Client: My target is phosphoglycerate mutase from Actinomycetaceae: MPTLVLMRHGEAGFAARDRARPLTPRGREEAASQARAIARVVGGIDVAIVSEATRTRQTLVALRSAGLAVARVWEEASLYARGGEGLLETLRGLDRCGIEGAVRESADAEGGVKAEAVLVVGHEPTMSTLAGLLATREKDLPESRGRAPFRALRGSGAARADSFRYGFSTAMAVVGHVESWSSLAPGRMRIVDVLRP

My starting design is a 91-residue minibinder: MLTRENLLRIREEILTFIDRRRSGRYGREYDKRARQYRELLENVPDENLAQRYDDLMDYIQFLKDFFERHGDPEAAERLERIQEKLQRLEQ

Computed backbone of the complex, before any changes:
């Protein structure tokens, strides 16, 4: 089942230009600690998508150095300060069977490979906004469905369970399942975990 | 100097800026986004100064780019001045 991991970069330090701010040592440690948590849920990442900012790239480096397997890395320019406006179309193109993204990727490659697990490392407010937009609302969930992984995180009620909508801390990740990449749309991602470093 | 008080002042400048531009003056899309960003900024935790700095920098950069793309360079310049105040706190 396609799985989307939305993650904010680790704590960043100072630089003359915001785009160039590097991770702090603590930011690298935060990101590294998330590698095992992410790997437990998805095993490995088929495609990691970062912004053009140094801190998202270094977050991915810290994750990989800590053992998270990542097969391919893409840049999505709109993740830096532009709300990730191109991201949904990119994600919808990941299905191998006739989807536009997979077709573009596969036209120049042998056989094509389905992306089962995708990691996006981005910024606020984009990560919390996307997670909130995509997440299946509680009113739209079957009440008797047994496993409700987000509810299983044991917050103090519904407001706690939806706290990712109000901001990610650095290196925080939200994990969701989608039925297929081509069907990804508002309300069509089922939150299965919220990972805090 | 990076202190809680200085970071709260910067957050208040951003929130005041958003409030002055929420009025429908810039269209329905802007008003929806302004409401969204005000809520996000109000929920920024106070617990870690470096975390708070990251929050404010990410939000300012996003708003600057939004106003540049939507034809309000004066708003983007005001946000640039707030961003410069925040950067000076690193000294």
């Amino acid at each position: 089942m396609p799985t989307l991991v939305l993650m904010r970069h680790g704590e960043a330090g100072f630089a003359a230009r915001d785009r160039a701010r590097p991770l702090t040592p603590r930011g690298r440690e935060e990101a590294a600690s998330q590698a095992r948590a992410i790997a437990r849920v998805v095993g490995g990442i088929d495609v990691a998508i970062v912004s053009e900012a140094t801190r998202t790239r270094q977050t991915l480096v810290a994750l990989r150095s800590a053992g998270l397997a990542v097969a391919r890395v893409w840049e999505e320019a709109s993740l830096y300060a532009r709300g990730g406006e191109g991201l949904l179309e990119t994600l919808r193109g990941l299905d191998r069977c006739g989807i536009e993204g997979a077709v573009r990727e596969s036209a120049d490659a042998e056989g094509g490979v389905k992306a089962e697990a995708v990691l996006v490392v981005g910024h606020e407010p984009t990560m919390s906004t996307l997670a909130g937009l995509l997440a299946t609302r509680e009113k739209d969930l079957p009440e008797s469905r047994g496993r409700a992984p987000f509810r299983a995180l044991r917050g103090s009620g519904a407001a706690r369970a939806d706290s990712f909508r109000y901001g990610f801390s650095t290196a925080m990740a939200v994990v969701g399942h989608v039925e297929s990449w081509s069907s990804l749309a508002p309300g069509r991602m089922r939150i299965v975990d919220v990972l805090r470093p | 100097m990076l202190t809680r008080e200085n970071l709260l002042r910067i957050r208040e400048e951003i929130l005041t800026f958003i409030d002055r531009r929420r009025s429908g003056r810039y269209g329905r899309e802007y008003d929806k986004r302004a409401r969204q960003y005000r809520e996000l900024l109000e929920n920024v935790p106070d617990e870690n100064l470096a975390q708070r700095y990251d929050d404010l920098m990410d939000y300012i950069q996003f708003l600057k780019d939004f106003f540049e793309r939507h034809g309000d360079p004066e708003a983007a310049e005001r946000l640039e001045r707030i961003q410069e105040k925040l950067q000076r706190l690193e000294q």

What is the site like?

Consultant: It is mostly loops. Target Arg8, Arg21 and Arg55 form a basic cluster facing Asp54, Asp55 and Asp58 on the binder's third helix, while target Phe14, Tyr80 and Pro125 offer packing surfaces. Every structure and binding verdict here is a prediction from a modeled interface, not a measurement.

Client: Suppose I claim that phenylalanine in place of Tyr37, arginine in place of Gln61, isoleucine in place of Phe62 and aspartate in place of Glu90 make a better binder. Do you agree?

Consultant: I disagree; predicted binding is worse. The original residues rest against target Pro125, Tyr80, Ala81 and Phe14. This candidate has no reliable pose, so I cannot separate the effects.

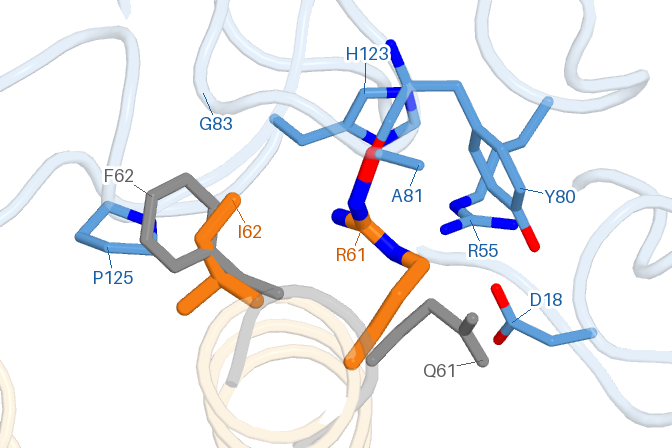
Arginine in place of Gln61 and isoleucine in place of Phe62, with old side chains gray, new ones orange, and target residues including Tyr80 and Pro125 blue. Throughout, dashed lines are the polar contacts of just the one model drawn; the text goes by what most predictions agree on, which may be fewer bonds.

Client: What is the impact of valine in place of Tyr37, serine in place of Asp55, lysine in place of Arg69 and lysine in place of Gln83?

Consultant: Predicted binding strength decreases, and the placement is uncertain. Serine cannot keep Asp55's salt bridge to target Arg8, a plausible cost, though packing against target Pro125 and Arg82 may also suffer.

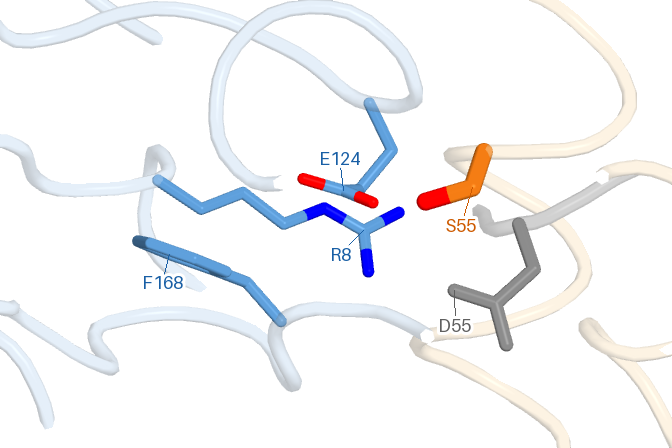
Serine in place of Asp55, overlaid on the earlier pose near target Arg8 and Glu124.

Client: Is tryptophan in place of Tyr53 worth pursuing?

Consultant: No, on this design it is predicted to bind worse. The larger ring on helix 3 lies against target Arg21 instead of Phe14. Binder Gln87 gains contact with target Phe14, but binder Ala50, Met57 and Glu90 lose their packing, suggesting the ring disturbs its surroundings.

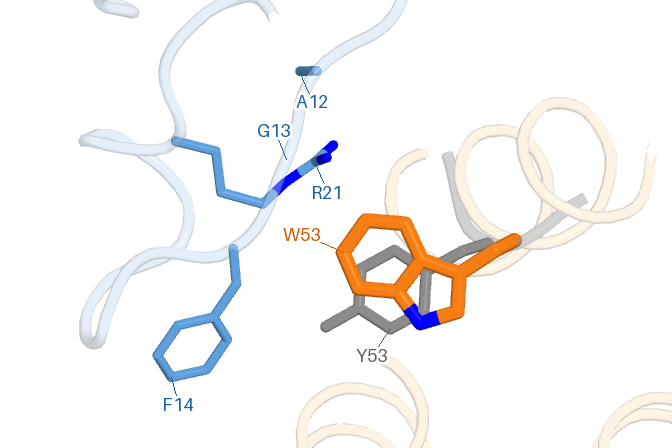
Tryptophan in place of Tyr53, near target Phe14 and Arg21.

Client: Would you prefer a candidate with tyrosine in place of Leu40, serine in place of Asn43, phenylalanine in place of Tyr59 and aspartate in place of Phe62?

Consultant: No, the starting design is expected to bind far better. Three of the replaced residues surround target Pro125, and binder Asn43 meets target Tyr166. A carboxylate may suit that nonpolar patch poorly, but no dependable pose confirms this.

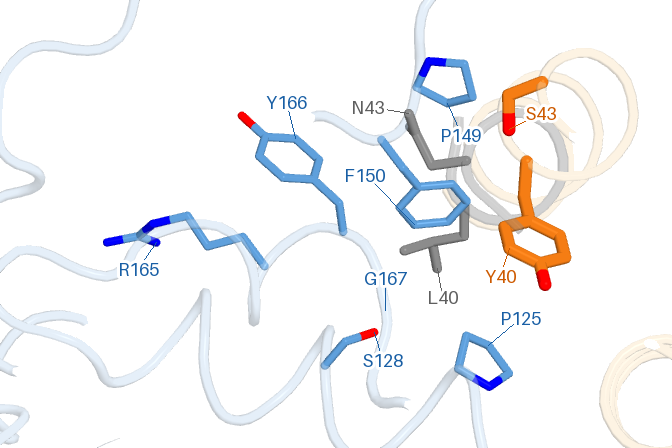
Tyrosine in place of Leu40 and serine in place of Asn43, near target Pro125 and Tyr166.

Client: Do alanine in place of Met57 and asparagine in place of Asp65 give a stronger binder?

Consultant: Yes, stronger as modeled, and this becomes the incumbent, the design later mutations build on. Alanine gives up most of methionine's packing against target Asp18 and Arg21. Further along helix 3, Asn65 keeps contact with target Ala81 and adds a hydrogen bond to the target's Tyr80 backbone. An amide can donate where aspartate cannot, which may help, though neither mutation appears alone.

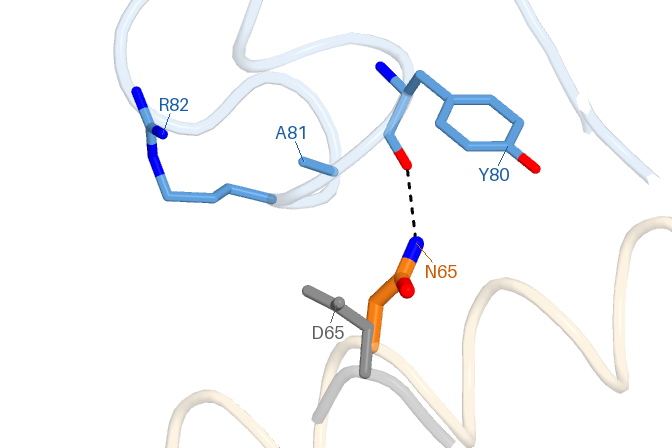
Asparagine in place of Asp65, near target Tyr80 and Ala81.

Client: Say I claim that leucine in place of Gln51 with threonine in place of Ala57 beats the incumbent. Agree or disagree?

Consultant: Disagree; predicted binding is far worse, with no trustworthy pose. Leucine's side chain cannot reproduce Gln51's hydrogen bonds to target Thr170, and branched threonine suits a helix less well than alanine. Either could matter.

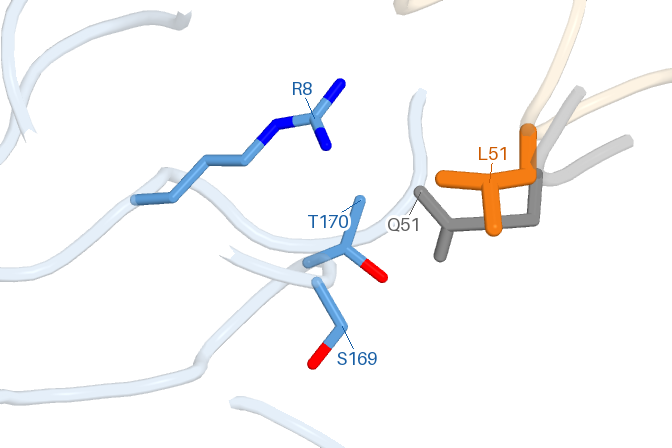
Leucine in place of Gln51, near target Ser169 and Thr170.

Client: How do phenylalanine in place of Tyr37 and glutamate in place of Ala50 affect binding?

Consultant: Computed strength is essentially unaffected, so the incumbent stays. Position 37 loses only a glancing contact with target Pro125, and Glu50 lies against target Glu11 as alanine does, despite the like charges.

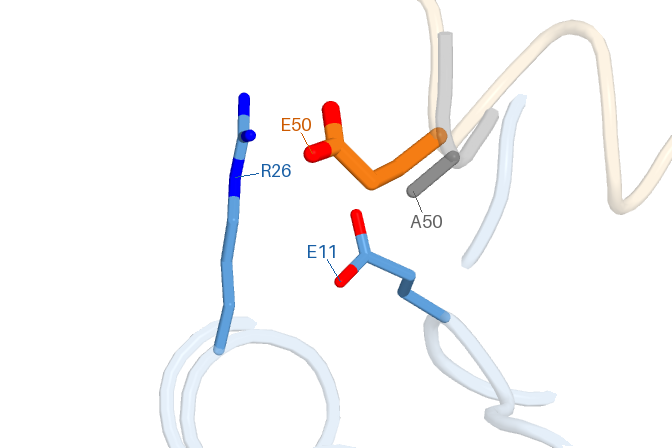
Glutamate in place of Ala50, near target Glu11 and Arg26.

Client: Is glutamine in place of Ala50 worth pursuing?

Consultant: Not for binding; the prediction is about unchanged. Glutamine keeps the contact with target Glu11 and adds a hydrogen bond to the target's Ala12 backbone, which perhaps only repays the cost of shedding water.

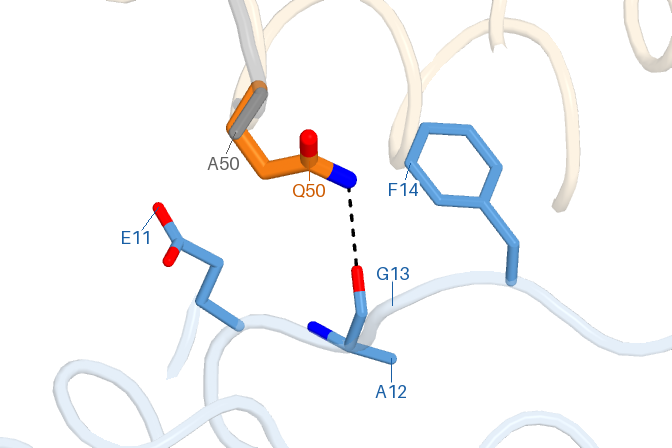
Glutamine in place of Ala50, near target Glu11 and Ala12.

Client: Would methionine in place of Leu2, histidine in place of Arg33, phenylalanine in place of Asp55 and histidine in place of Asn65 be preferred?

Consultant: No, the incumbent is predicted to bind far better. Leu2 and Arg33 have little or no target contact, so suspicion falls on removing the salt bridge to target Arg8 and the amide that bonds to target Tyr80. Without a credible pose, that remains an inference.

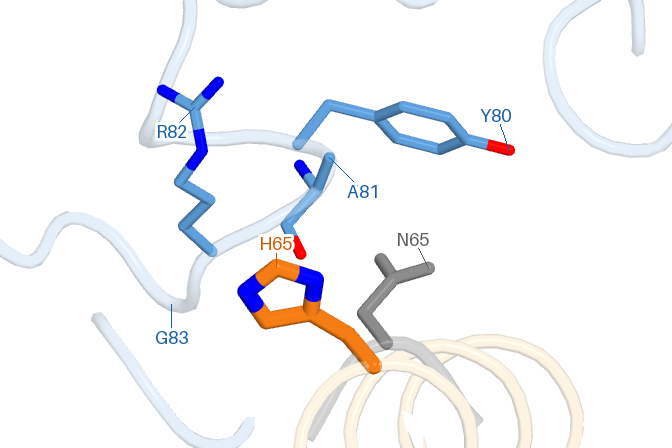
Histidine in place of Asn65, near target Tyr80, Ala81 and Arg82.

Client: Is the binder stronger with aspartate in place of Asn48, isoleucine in place of Tyr53, tyrosine in place of Asp54 and alanine in place of Asp58?

Consultant: No, far weaker by prediction, and its position is unresolved. Asp58 pairs with target Arg8, Arg21 and Arg55 and hydrogen-bonds to target His9, all beyond a methyl group's ability. The candidate also removes Asp54's charge beside target Arg21 and the ring against target Phe14, so the blame may be shared.

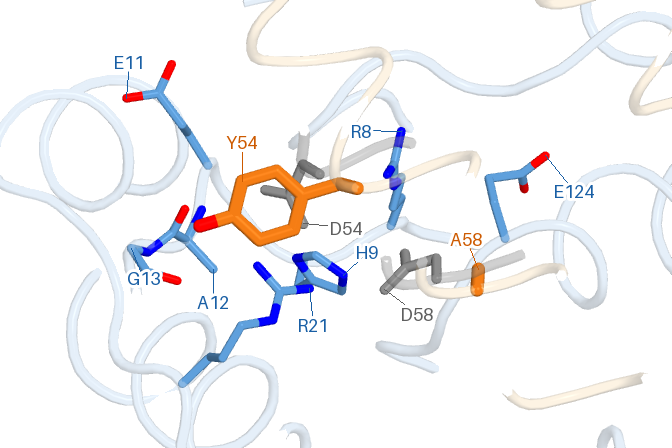
Tyrosine in place of Asp54 and alanine in place of Asp58, overlaid on the earlier pose near target Arg8, His9 and Arg21.

Client: My claim is that tryptophan in place of Tyr53, serine in place of Asp54, glutamine in place of Phe62 and phenylalanine in place of Gln87 beat the incumbent. Do you agree?

Consultant: I agree; predicted binding is better, and all four carry forward. The binder shifts, with Trp53 spanning target Gly13, Phe14 and Arg21, and Phe87 on helix 4 reaching target Phe14, Asp18 and Arg21. Ser54 gives up a salt bridge but keeps the bond to the target's Ala12 backbone. Gln62 trades packing on target Pro125 for a bond to the target's Tyr80 backbone, while binder Gln51 releases target Thr170.

Since tryptophan alone fares worse, context seems to matter. Perhaps the smaller serine makes room for it.

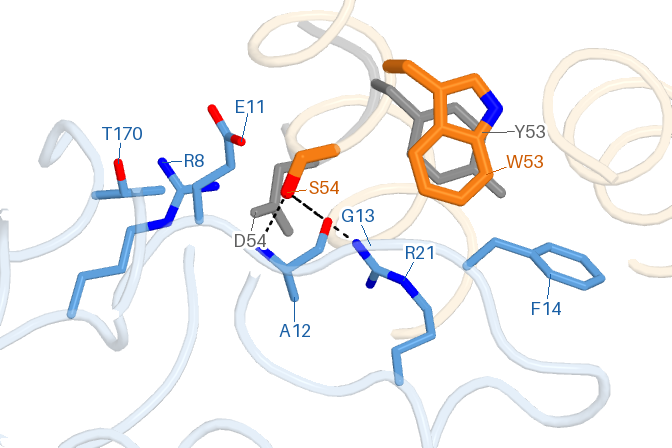
Serine in place of Asp54 and tryptophan in place of Tyr53, near target Ala12, Phe14 and Arg21.

Client: What does leucine in place of Arg52 do to binding?

Consultant: Predicted strength increases, making this the incumbent. Neither residue at this helix 3 position holds a target contact, so the effect looks indirect. On helix 2, Gln36 and Tyr37 now meet target Pro125, and Gln36 bonds to target Thr129, although binder Phe87 leaves target Arg21. Leucine may change how the binder's helices settle together.

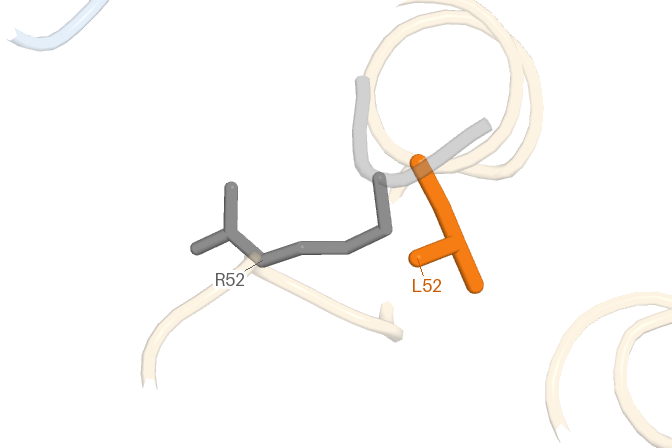
Leucine in place of Arg52, with no target residue near enough to draw.

Client: Is aspartate in place of Trp53 with valine in place of Asn65 worth pursuing?

Consultant: No, modeled binding is far worse. Aspartate only grazes target Phe14 and Arg21, where tryptophan supplies a broad face. Valine still touches target Ala81 but loses the hydrogen bond to target Tyr80. New packing elsewhere apparently cannot compensate.

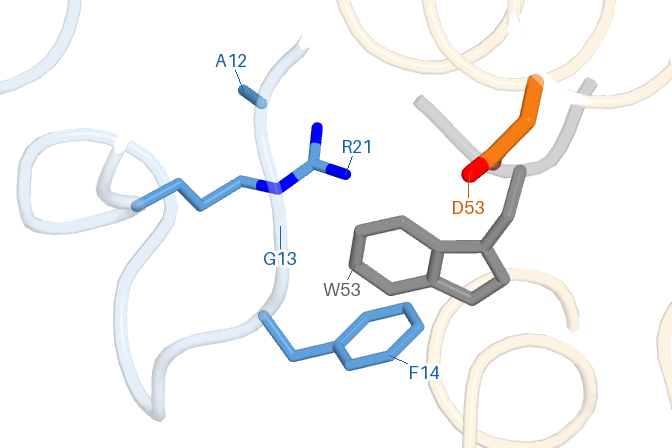
Aspartate in place of Trp53, near target Gly13, Phe14 and Arg21.

Client: Would glutamine in place of Ala50 be preferred on the present incumbent?

Consultant: No; neither is predicted to bind better, so alanine stays. Glutamine reaches target Glu11 and Thr24, where alanine only brushes the former, yet extra contact here again brings no clear benefit.

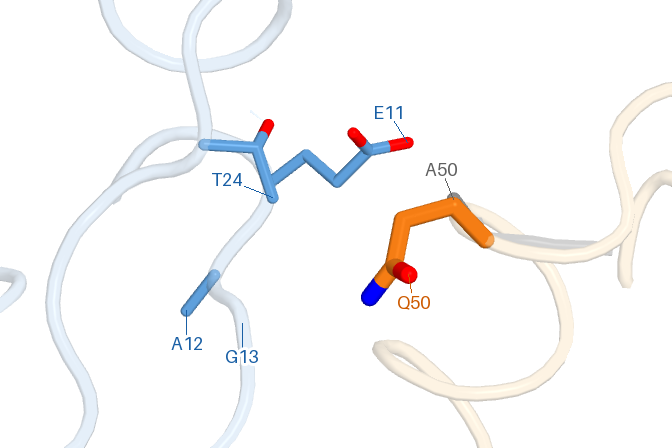
Glutamine in place of Ala50, near target Glu11 and Thr24.

Client: Do glutamate in place of Tyr37, valine in place of Tyr59, leucine in place of Phe87 and tryptophan in place of Glu90 give a stronger binder?

Consultant: No, a far weaker one is predicted, with no convincing pose. Rings against target Pro125 and Phe14 disappear, and a bulky new one might crowd the latter. The individual effects are unresolved.

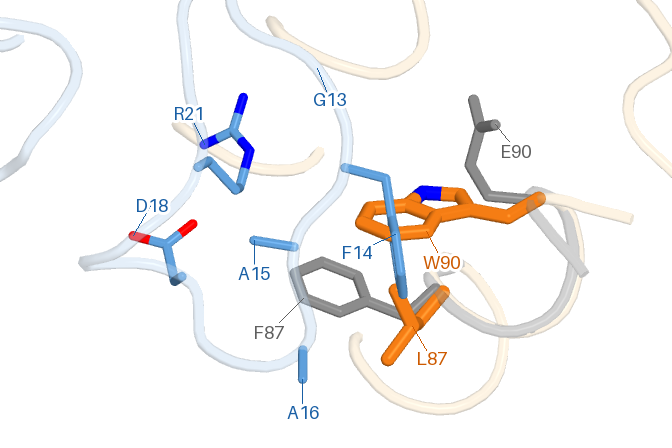
Leucine in place of Phe87 and tryptophan in place of Glu90, overlaid on the earlier pose near target Phe14.

Client: Suppose I claim that glutamine in place of Ser54 with lysine in place of Gln62 binds better. Agree or disagree?

Consultant: Disagree; it is expected to bind far worse and cannot be placed reliably. Both original residues bond to target backbone, at Ala12 and Tyr80 respectively. Longer side chains may not fit those geometries, and lysine adds positive charge to a face that meets target arginines.

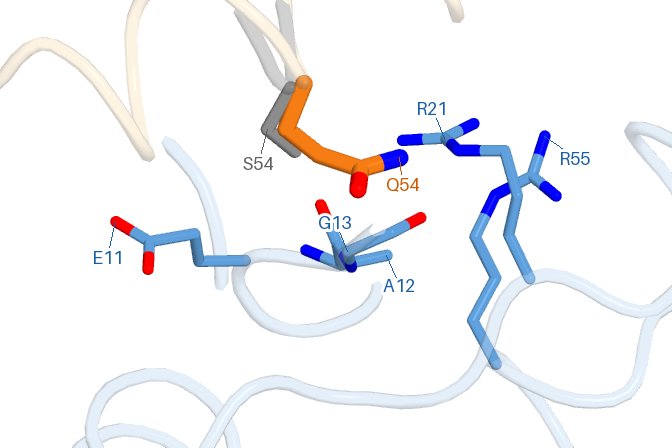
Glutamine in place of Ser54, overlaid on the earlier pose near target Ala12 and Arg21.

Client: What is the impact of asparagine in place of Leu40, glutamine in place of Ser54, histidine in place of Arg69 and asparagine in place of Gln83?

Consultant: Computed binding strength decreases. Asn40 exchanges packing on target Pro125 for a bond to target Ser128, His69 still meets target Arg82, and Asn83 makes no lasting contact. Gln54 keeps the bond to target Ala12, but the binder shifts and its Trp53 loses target Gly13 and Arg21. Crowding at position 54 is one possible cause.

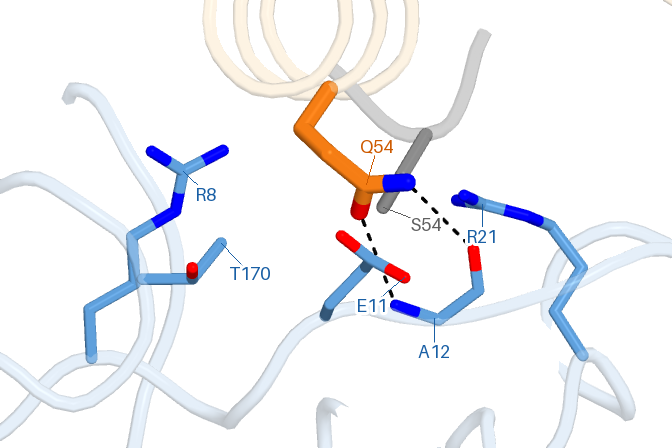
Glutamine in place of Ser54, near target Glu11, Ala12 and Thr170.

Client: Is tyrosine in place of Ser54 worth pursuing?

Consultant: No, this mutation alone makes predicted binding far worse and leaves no reliable pose. Ser54 sits within hydrogen-bonding distance of target Ala12 and Arg21, probably leaving too little space for a ring.

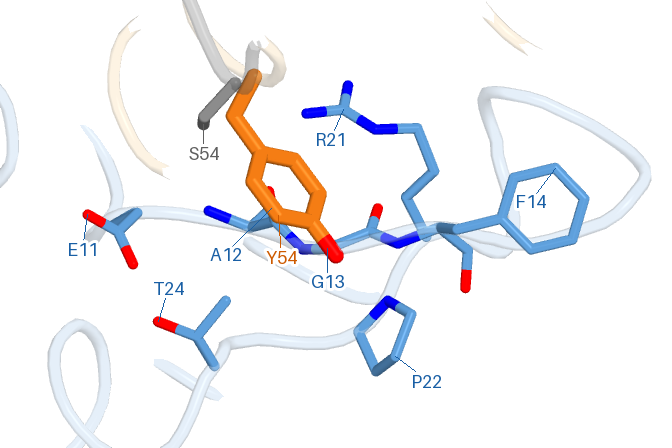
Tyrosine in place of Ser54, overlaid on the earlier pose near target Ala12 and Arg21.

Client: Which design comes out best overall?

Consultant: The incumbent carrying Leu52, Trp53, Ser54, Ala57, Gln62, Asn65 and Phe87. Its interface is confidently modeled, and it is predicted to bind far better than the start. Its sequence is: MLTRENLLRIREEILTFIDRRRSGRYGREYDKRARQYRELLENVPDENLAQLWSDLADYIQQLKNFFERHGDPEAAERLERIQEKLFRLEQ

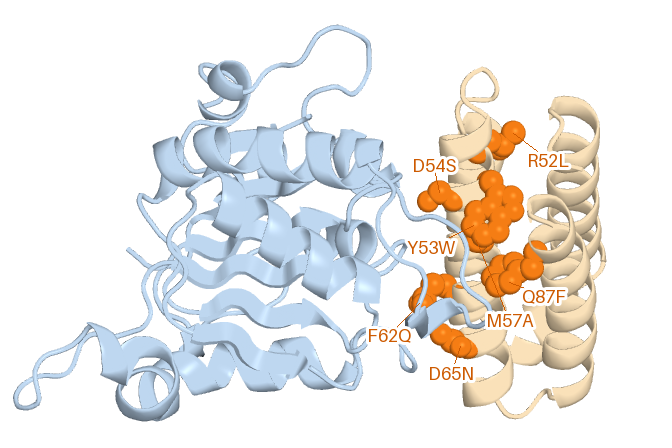
The final complex, with the target pale blue, the binder pale orange and side chains that differ from the start as orange spheres.

Client: What does this target want from a binder?

Consultant: The predictions favor a helix presenting carboxylates at 55 and 58 to the target's arginines, aromatic rings at 53 and 87 against target Phe14, and amides at 62 and 65 for the target's Tyr80 backbone. Binder Gln51 bonds to target Thr170, while binder Gln36, Tyr37 and Leu40 cover target Pro125. Most of that evidence comes from grouped mutations, whereas leucine at 52 helps on its own without touching the target.

They also favor keeping position 54 small, and tryptophan at 53 appears useful only with accompanying mutations. They argue against bulk at 54, removing the central acids, or stripping the rings beside target Phe14, and they show no reward for a longer side chain at 50.